Q: What is the target, and where does the binder sit?

A: It is a DUF4243 domain-containing protein from Pseudomonadota. The site spans helices and loops, mixing leucines and tryptophans with charged side chains. All structures and binding effects here are computed predictions, not experimental findings.

Q: The target sequence is: MLDLQKLYESVQKNCHISDGLHAQDYGLCTYLLKMRELYRWEKGLPLTAQLPKEEVGNWLSAREQLWDELVDNSFECLPIDEECYDPFETAAINQALLPQGIVYGGGIGQFCKPSFFIGRLYQQKWREGLEILMVADEYARDLSAPPAMTLGTTIFIRRESVRRTLWERIEGWNWKKPENHFARLLSIYNAHQDIETALDKMTEDEIETVIHHEIGEVQAGRLLGNNWEKMLMAIAGSKAELIARAVRDHLADCLVTLPKLLERRQPAALLLYLANLTGMRHALFPALVEAYQPWLADENHLEALTETVKKGQTHWLNTAQTLLACYAENPADSATLIAKQMETIPLGSMIK

The starting design, a 90-residue minibinder, is: SFDLDKYEDTKLYKDDKFKERLRKIMLKIYELKDKANDHNWRNGGDDDDLSEEEKKKKQKEWDQIQKEFDEVEKELDELIKEIKEDDKNN

A model of the two together, with the target as the first chain:
Amino acid sequence: MLDLQKLYESVQKNCHISDGLHAQDYGLCTYLLKMRELYRWEKGLPLTAQLPKEEVGNWLSAREQLWDELVDNSFECLPIDEECYDPFETAAINQALLPQGIVYGGGIGQFCKPSFFIGRLYQQKWREGLEILMVADEYARDLSAPPAMTLGTTIFIRRESVRRTLWERIEGWNWKKPENHFARLLSIYNAHQDIETALDKMTEDEIETVIHHEIGEVQAGRLLGNNWEKMLMAIAGSKAELIARAVRDHLADCLVTLPKLLERRQPAALLLYLANLTGMRHALFPALVEAYQPWLADENHLEALTETVKKGQTHWLNTAQTLLACYAENPADSATLIAKQMETIPLGSMIK
Amino acid sequence: SFDLDKYEDTKLYKDDKFKERLRKIMLKIYELKDKANDHNWRNGGDDDDLSEEEKKKKQKEWDQIQKEFDEVEKELDELIKEIKEDDKNN
Repeated sequence: MLDLQKLYESVQKNCHISDGLHAQDYGLCTYLLKMRELYRWEKGLPLTAQLPKEEVGNWLSAREQLWDELVDNSFECLPIDEECYDPFETAAINQALLPQGIVYGGGIGQFCKPSFFIGRLYQQKWREGLEILMVADEYARDLSAPPAMTLGTTIFIRRESVRRTLWERIEGWNWKKPENHFARLLSIYNAHQDIETALDKMTEDEIETVIHHEIGEVQAGRLLGNNWEKMLMAIAGSKAELIARAVRDHLADCLVTLPKLLERRQPAALLLYLANLTGMRHALFPALVEAYQPWLADENHLEALTETVKKGQTHWLNTAQTLLACYAENPADSATLIAKQMETIPLGSMIK
Repeated sequence: SFDLDKYEDTKLYKDDKFKERLRKIMLKIYELKDKANDHNWRNGGDDDDLSEEEKKKKQKEWDQIQKEFDEVEKELDELIKEIKEDDKNN
């Protein structure tokens, strides 16, 4: 017999154990942001709600104390139908849970960070040999809660996390309210008439892009092989890691994400992609920013974007393979050598 | 502009007193974000039904929130300046 409350409590405890192990890996600014959003989720508060200052402070202290008490514990097995499953046996757990409309995610991400969640399955899809599990309300989660996860050939799309990420961009825009492409995006969704409906629509549209990005990452992984992950571990914590991650993101997006966005011909999706083009990804791809300009002026002019994405397919694959060769030839020095290539890695006229 | 984590490898960022100053400023920023969210998206964000008196009151509230944003940005700029000066001297 499936006792859902007992199951959710066990998953949540494993989330606390993992957070106790890894919360200090975040920088202070990121940590505080994530803790406030975890409080909001736990209390069931709307994204627009003012959080009570004293209660959040007390909660934060109590949560950190709980984590200190749990950090040395082993992860609990998960009680399902008189069995107790290893929390990393995600496929077996989902064979039991998916028929009940419940989806579980449990895995070890990059840098050995365990991540767990359990939530309501609202749709199951298959694309290109990949299973796609669409997660709505989450009944247990950890601090991390990324918008998507891929474990083997299964992609998990976490709707609450996608929605929260979009809200964070709106919050950022609200600081100065610049008259930019993000303001245009908000206008397309009529956000000022009904923000909750706008967020729901934005979330559904963004989920399609997130799915295509994950498919692109699987394709990029097949092209690059297992040595890519070995290289990332060898350069961890360096500027070279930021470069390598951005290069792989651009490869995935030029292979799948951007071609699919251009096929959709939805202005809002293209504007949101541009809004998400930040940090090292922005610095390495000035040609893409330039290619957007004709389209921003006239939505019928996709030619520059189409051509730039095609160039990107070749450029980012060649660049990724050059980084791998650099690592293979000089493993100990690869972080320094990759960073020195910054003048040749970008596609386009500007380096950030 | 609110993310000082990119300076996390600097000597000053690792100092406990500096971290406590940063923590206080970040909590102010998040409280101000909450105020701005409530102000901007009250009733779904639709201002069309407001009287002229209500519009003036809403604009006054926004002006005060912007003043508080400007004050906290100055506090952040001071911390960034301290990090950069400490990093240069080491």

The first candidate is K28→T + K33→F, in the binder's first helix. What happens?

A: K28 has no steady target contact, while K33 lies against target W175. The candidate ranks about level with the parent, meaning the best design so far, and is dropped. T28 hydrogen-bonds to target K53, and F33 still meets W175, suggesting that a ring or lysine's hydrocarbon stem can cover that tryptophan.

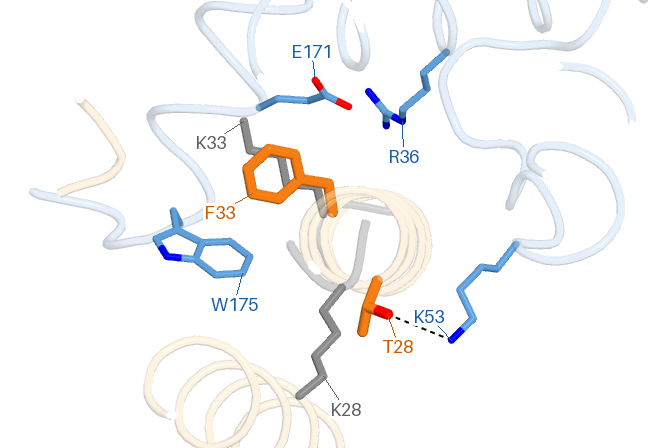
Binder swaps K28→T + K33→F, with old side chains gray, new ones orange, and target R36, K53, E171 and W175 blue. These views use one predicted model apiece and draw its polar contacts as dashes; the description keeps to bonds found in a majority of the models.

Q: What about K35→N + D46→Q?

A: First-helix K35 grazes target Q50, and loop residue D46 shares a backbone hydrogen bond with target H192. Predicted affinity hardly moves, so the parent stays. N35 hydrogen-bonds to Q50 and Q46 rests on target Q193, but such polar contacts may only replace contacts with water.

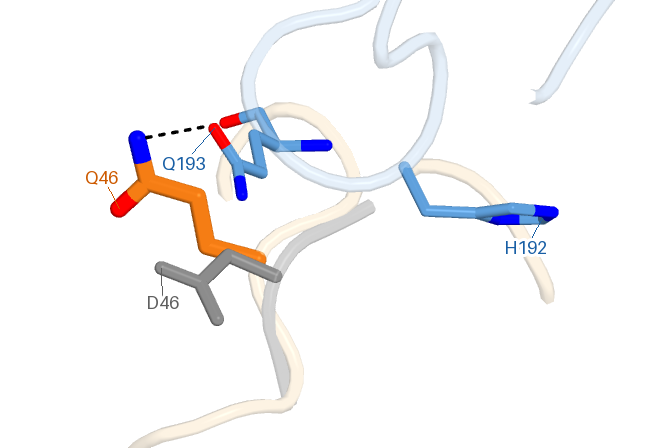
Binder swap D46→Q beside target H192 and Q193.

Q: And L12→Q + D15→L?

A: Neither loop residue touches the target steadily. This candidate ranks higher and becomes the parent. The new residues make no steady contact either, but the binder shifts: its R23 reaches target L60 and E64, and its K28 meets target K53, while its F2 and D5 lose contacts. The benefit seems indirect and cannot be assigned to either swap.

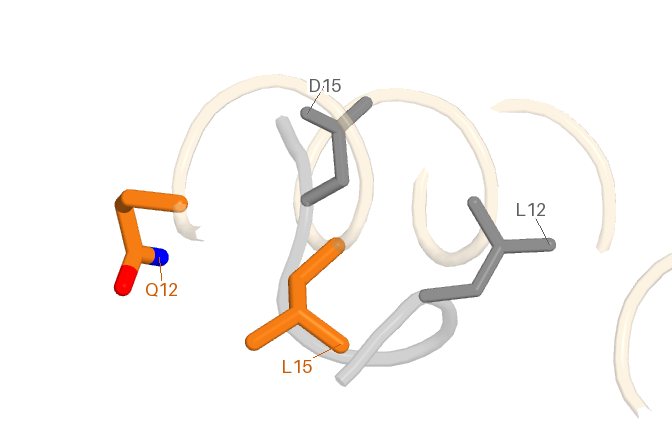
Binder swaps L12→Q + D15→L, with the old binder laid onto the new pose and no target residue close enough to draw.

Q: How does R23→N + K35→S fare?

A: In the first helix, R23 leans on target L60 and forms a salt bridge with target E64, while K35 brushes target Q50. Predicted affinity falls sharply, and both swaps are discarded. The binder can no longer be placed reliably. Asparagine lacks arginine's reach and charge, a plausible cause, though S35 may contribute.

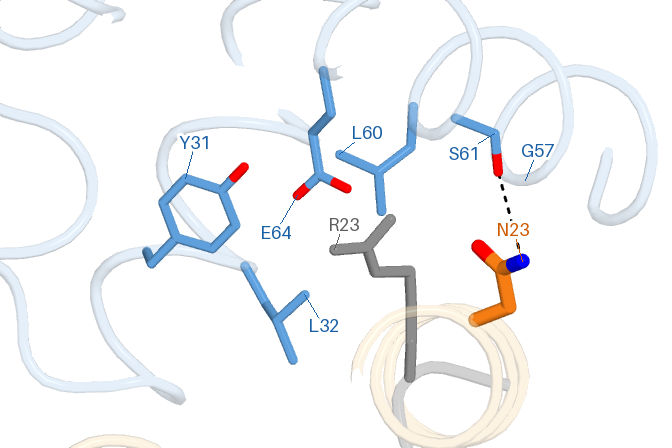
Binder swap R23→N near target Y31, L32, L60 and E64.

Q: What does M26→L + N37→F do?

A: Along the same helix, M26 touches target L32, and the backbone of N37 hydrogen-bonds to target N174. The candidate scores far below the parent, which stays. With no dependable pose, the cause is uncertain: branched leucine may fit worse than flexible methionine, or phenylalanine may crowd a partly polar patch.

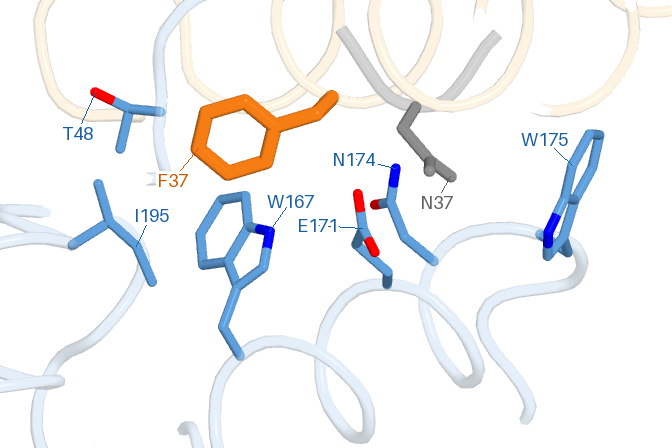
Binder swap N37→F among target W167, E171, N174 and W175.

Q: And K28→P + N43→S?

A: K28 rests against target K53, and N43 only skims target K177. This pair ranks far lower and is dropped, with no trustworthy placement. Both sit in the first helix, which proline could disrupt because it cannot donate a backbone hydrogen bond, although its effect is not isolated.

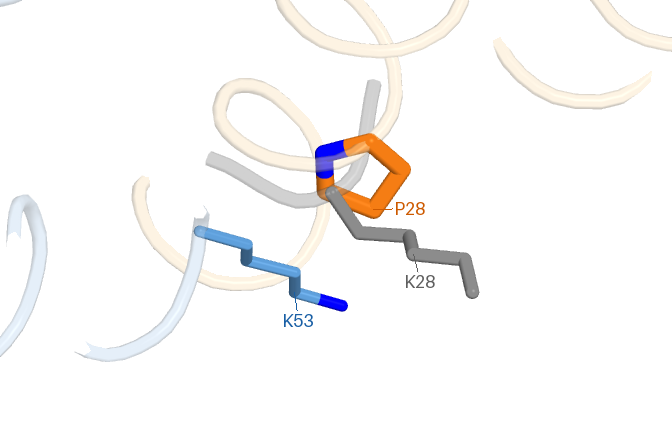
Binder swap K28→P beside target K53.

Q: What comes of R23→D + N40→Y?

A: R23 engages target L60 and E64, while first-helix N40 hydrogen-bonds to the backbone of target N174 and, through its own backbone, to target K177. Predicted affinity decreases greatly, so the parent remains. No clear binding arrangement emerges. Aspartate might repel E64, and bulky tyrosine might not fit where asparagine does.

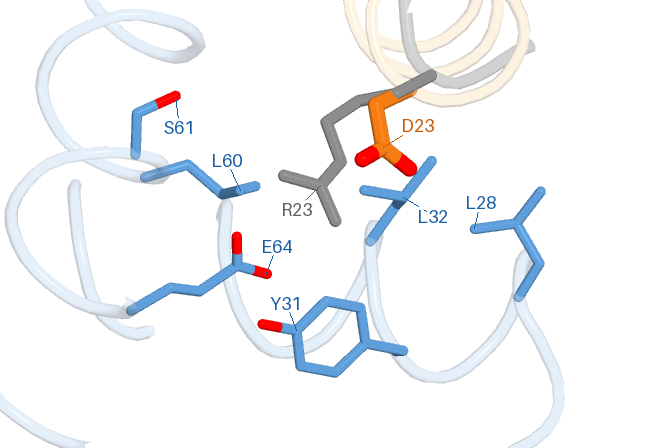
Binder swap R23→D, laid onto the earlier design's pose, near target Y31, L32, L60 and E64.

Q: How about T10→I + K28→T?

A: Loop residue T10 has no steady partner, and K28 lies against target K53. Predicted affinity rises, and both swaps carry forward. I10 nestles against target L28 and shares a backbone hydrogen bond with it, while T28 hydrogen-bonds to K53. Binder Q12 also gains contacts with target A23, Y26 and Y31. Since K28→T brings no gain in its earlier pairing, better loop anchoring is a reasonable guess, but the parents differ.

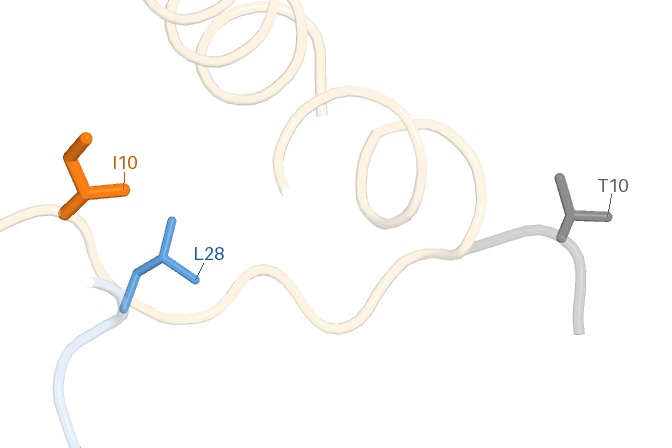
Binder swap T10→I beside target L28, with the old binder laid onto the new pose.

Q: What does K24→D do alone?

A: K24, in the first helix, has no lasting target contact. The ranking is essentially unchanged, and the swap is not kept. D24 forms a salt bridge with target K53, whose benefit may be offset by the cost of shedding water.

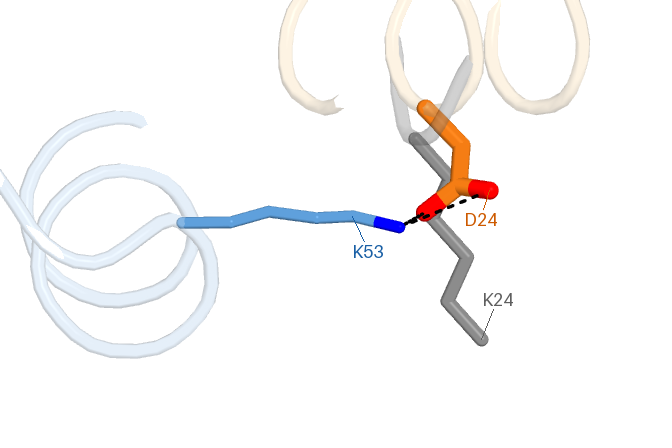
Binder swap K24→D beside target K53.

Q: And L22→A?

A: First-helix L22 presses against target L28. The candidate scores above the parent and replaces it. Alanine hardly reaches L28, but binder Y7 now covers that leucine, and binder E8 meets target G27 and the backbone of target C29. Binder I10 and Q12 give up some contacts. A smaller side chain may leave room for the loop to settle differently.

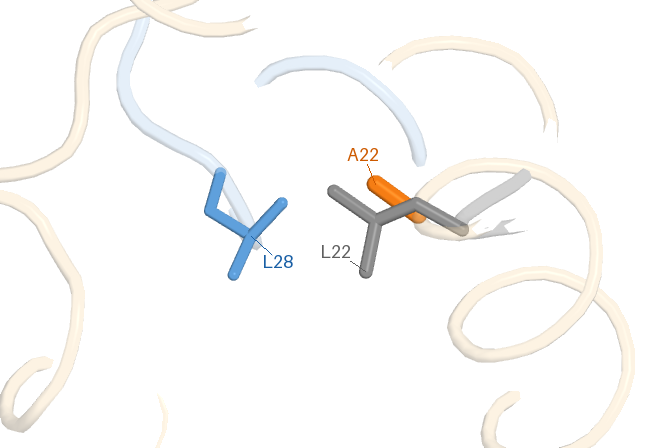
Binder swap L22→A beside target L28.

Q: What happens with I10→G + Y30→D?

A: I10 shares a backbone hydrogen bond with target L28. First-helix Y30 lies across target L32, L33 and R36 and hydrogen-bonds to the backbone of target C29. Predicted affinity falls steeply, and the pair is rejected. The pose is too uncertain to read. Aspartate probably suits that largely hydrophobic patch poorly, and glycine may loosen the loop.

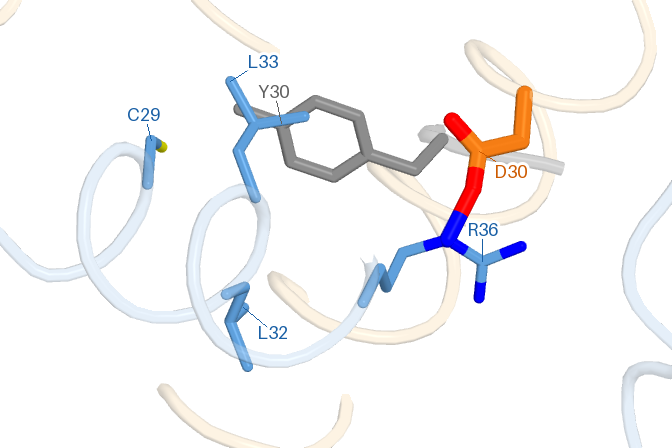
Binder swap Y30→D among target C29, L32, L33 and R36.

Q: What about F2→Y + R23→H?

A: Loop residue F2 grazes target C29, and R23 still holds target L60 and E64. The candidate scores about even with the parent, which stays. Y2 meets target W175, while H23 sits against target Y31, L32 and L60. The salt bridge therefore seems replaceable, perhaps because ring packing at either position compensates.

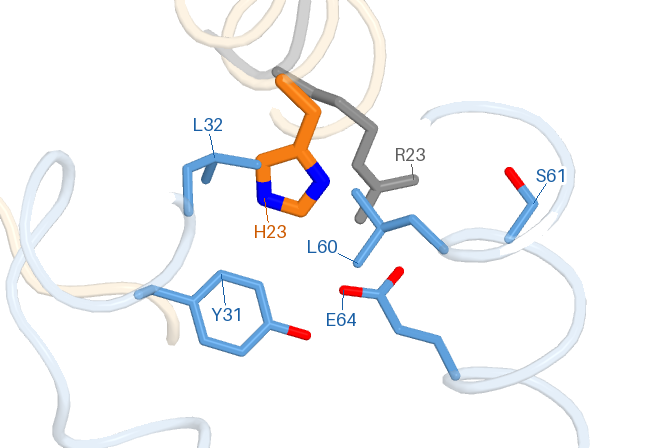
Binder swap R23→H near target Y31, L32, L60 and E64.

Q: And T28→S + Y30→M?

A: T28 hydrogen-bonds to target K53, and Y30 contacts target C29, L32, L33 and R36. This candidate ranks lower and is set aside. S28 keeps its bond, whereas M30 touches L32 and R36 but loses L33 and the backbone bond to C29. That points toward the missing tyrosine, without isolating it.

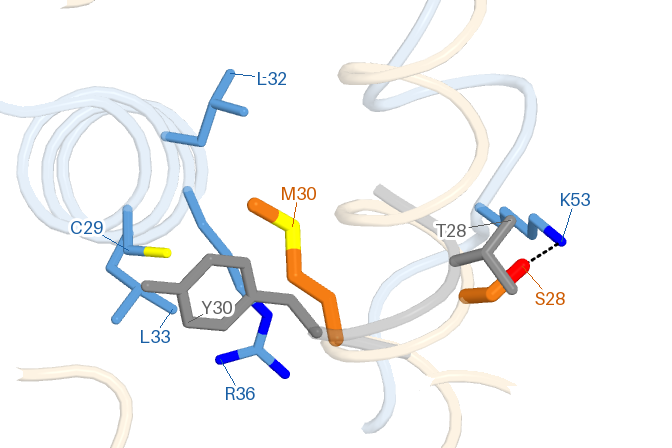
Binder swaps T28→S + Y30→M with target C29, L32, L33, R36 and K53.

Q: How does Y13→F fare?

A: Loop residue Y13 rests on target Q24, and their backbones share a hydrogen bond. Predicted affinity holds about steady, leaving the parent in place. F13 preserves both contacts, so the hydroxyl appears dispensable.

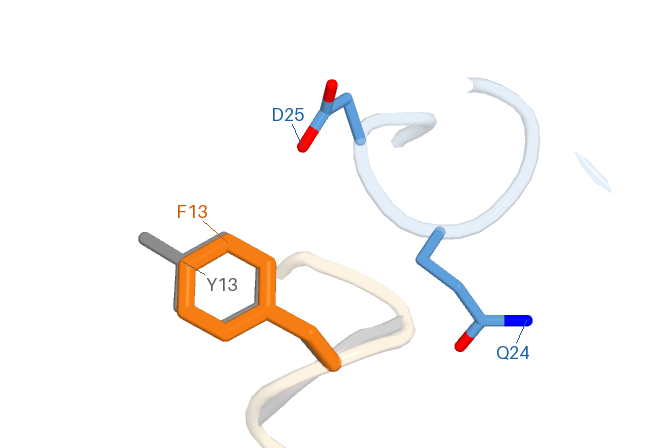
Binder swap Y13→F beside target Q24 and D25.

Q: Which design is best overall?

A: The one carrying T10→I + L12→Q + D15→L + L22→A + K28→T. It ranks far higher than the start, and its interface is confidently predicted.

Its sequence is: SFDLDKYEDIKQYKLDKFKERARKIMLTIYELKDKANDHNWRNGGDDDDLSEEEKKKKQKEWDQIQKEFDEVEKELDELIKEIKEDDKNN

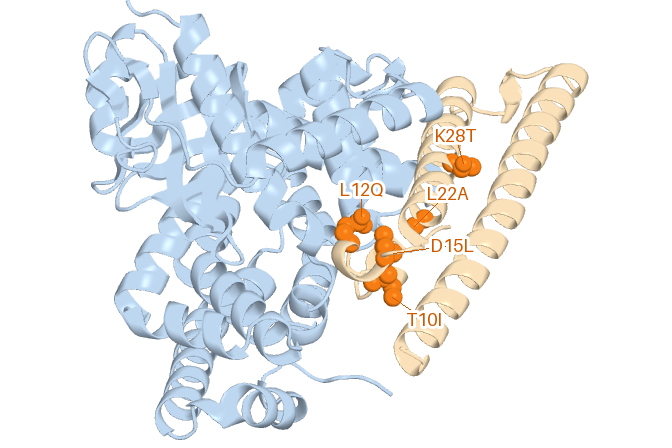
The final complex, with the target pale blue, the binder pale orange, and side chains that differ from the start as orange spheres.

Q: What does this target want from a binder?

A: The predictions favor a helix that covers the hydrophobic patch around target L32, here with binder M26, L27 and Y30. Position 30 appears to prefer tyrosine, which offers both a ring and a hydrogen bond. Position 23 seems to need a side chain that reaches target L60, as arginine and histidine do, and a small hydroxyl side chain at 28 can bond to target K53. Alanine is favored over leucine at 22, with binder loop residues 7 to 13 following the target's backbone from Q24 to T30.

Elsewhere, binder D34 pairs with target R36, binder N37 and N40 hydrogen-bond to target N174, binder W41 lies against target I170 and I195, and binder W62 and F69 cover target W175, though no candidate isolates their value.

The predictions disfavor candidates with asparagine or aspartate at 23, proline at 28, aspartate or methionine at 30, or aromatic rings at 37 or 40, with the caution that each comes paired with another swap. An extra salt bridge or hydrogen bond does not by itself ensure higher predicted affinity.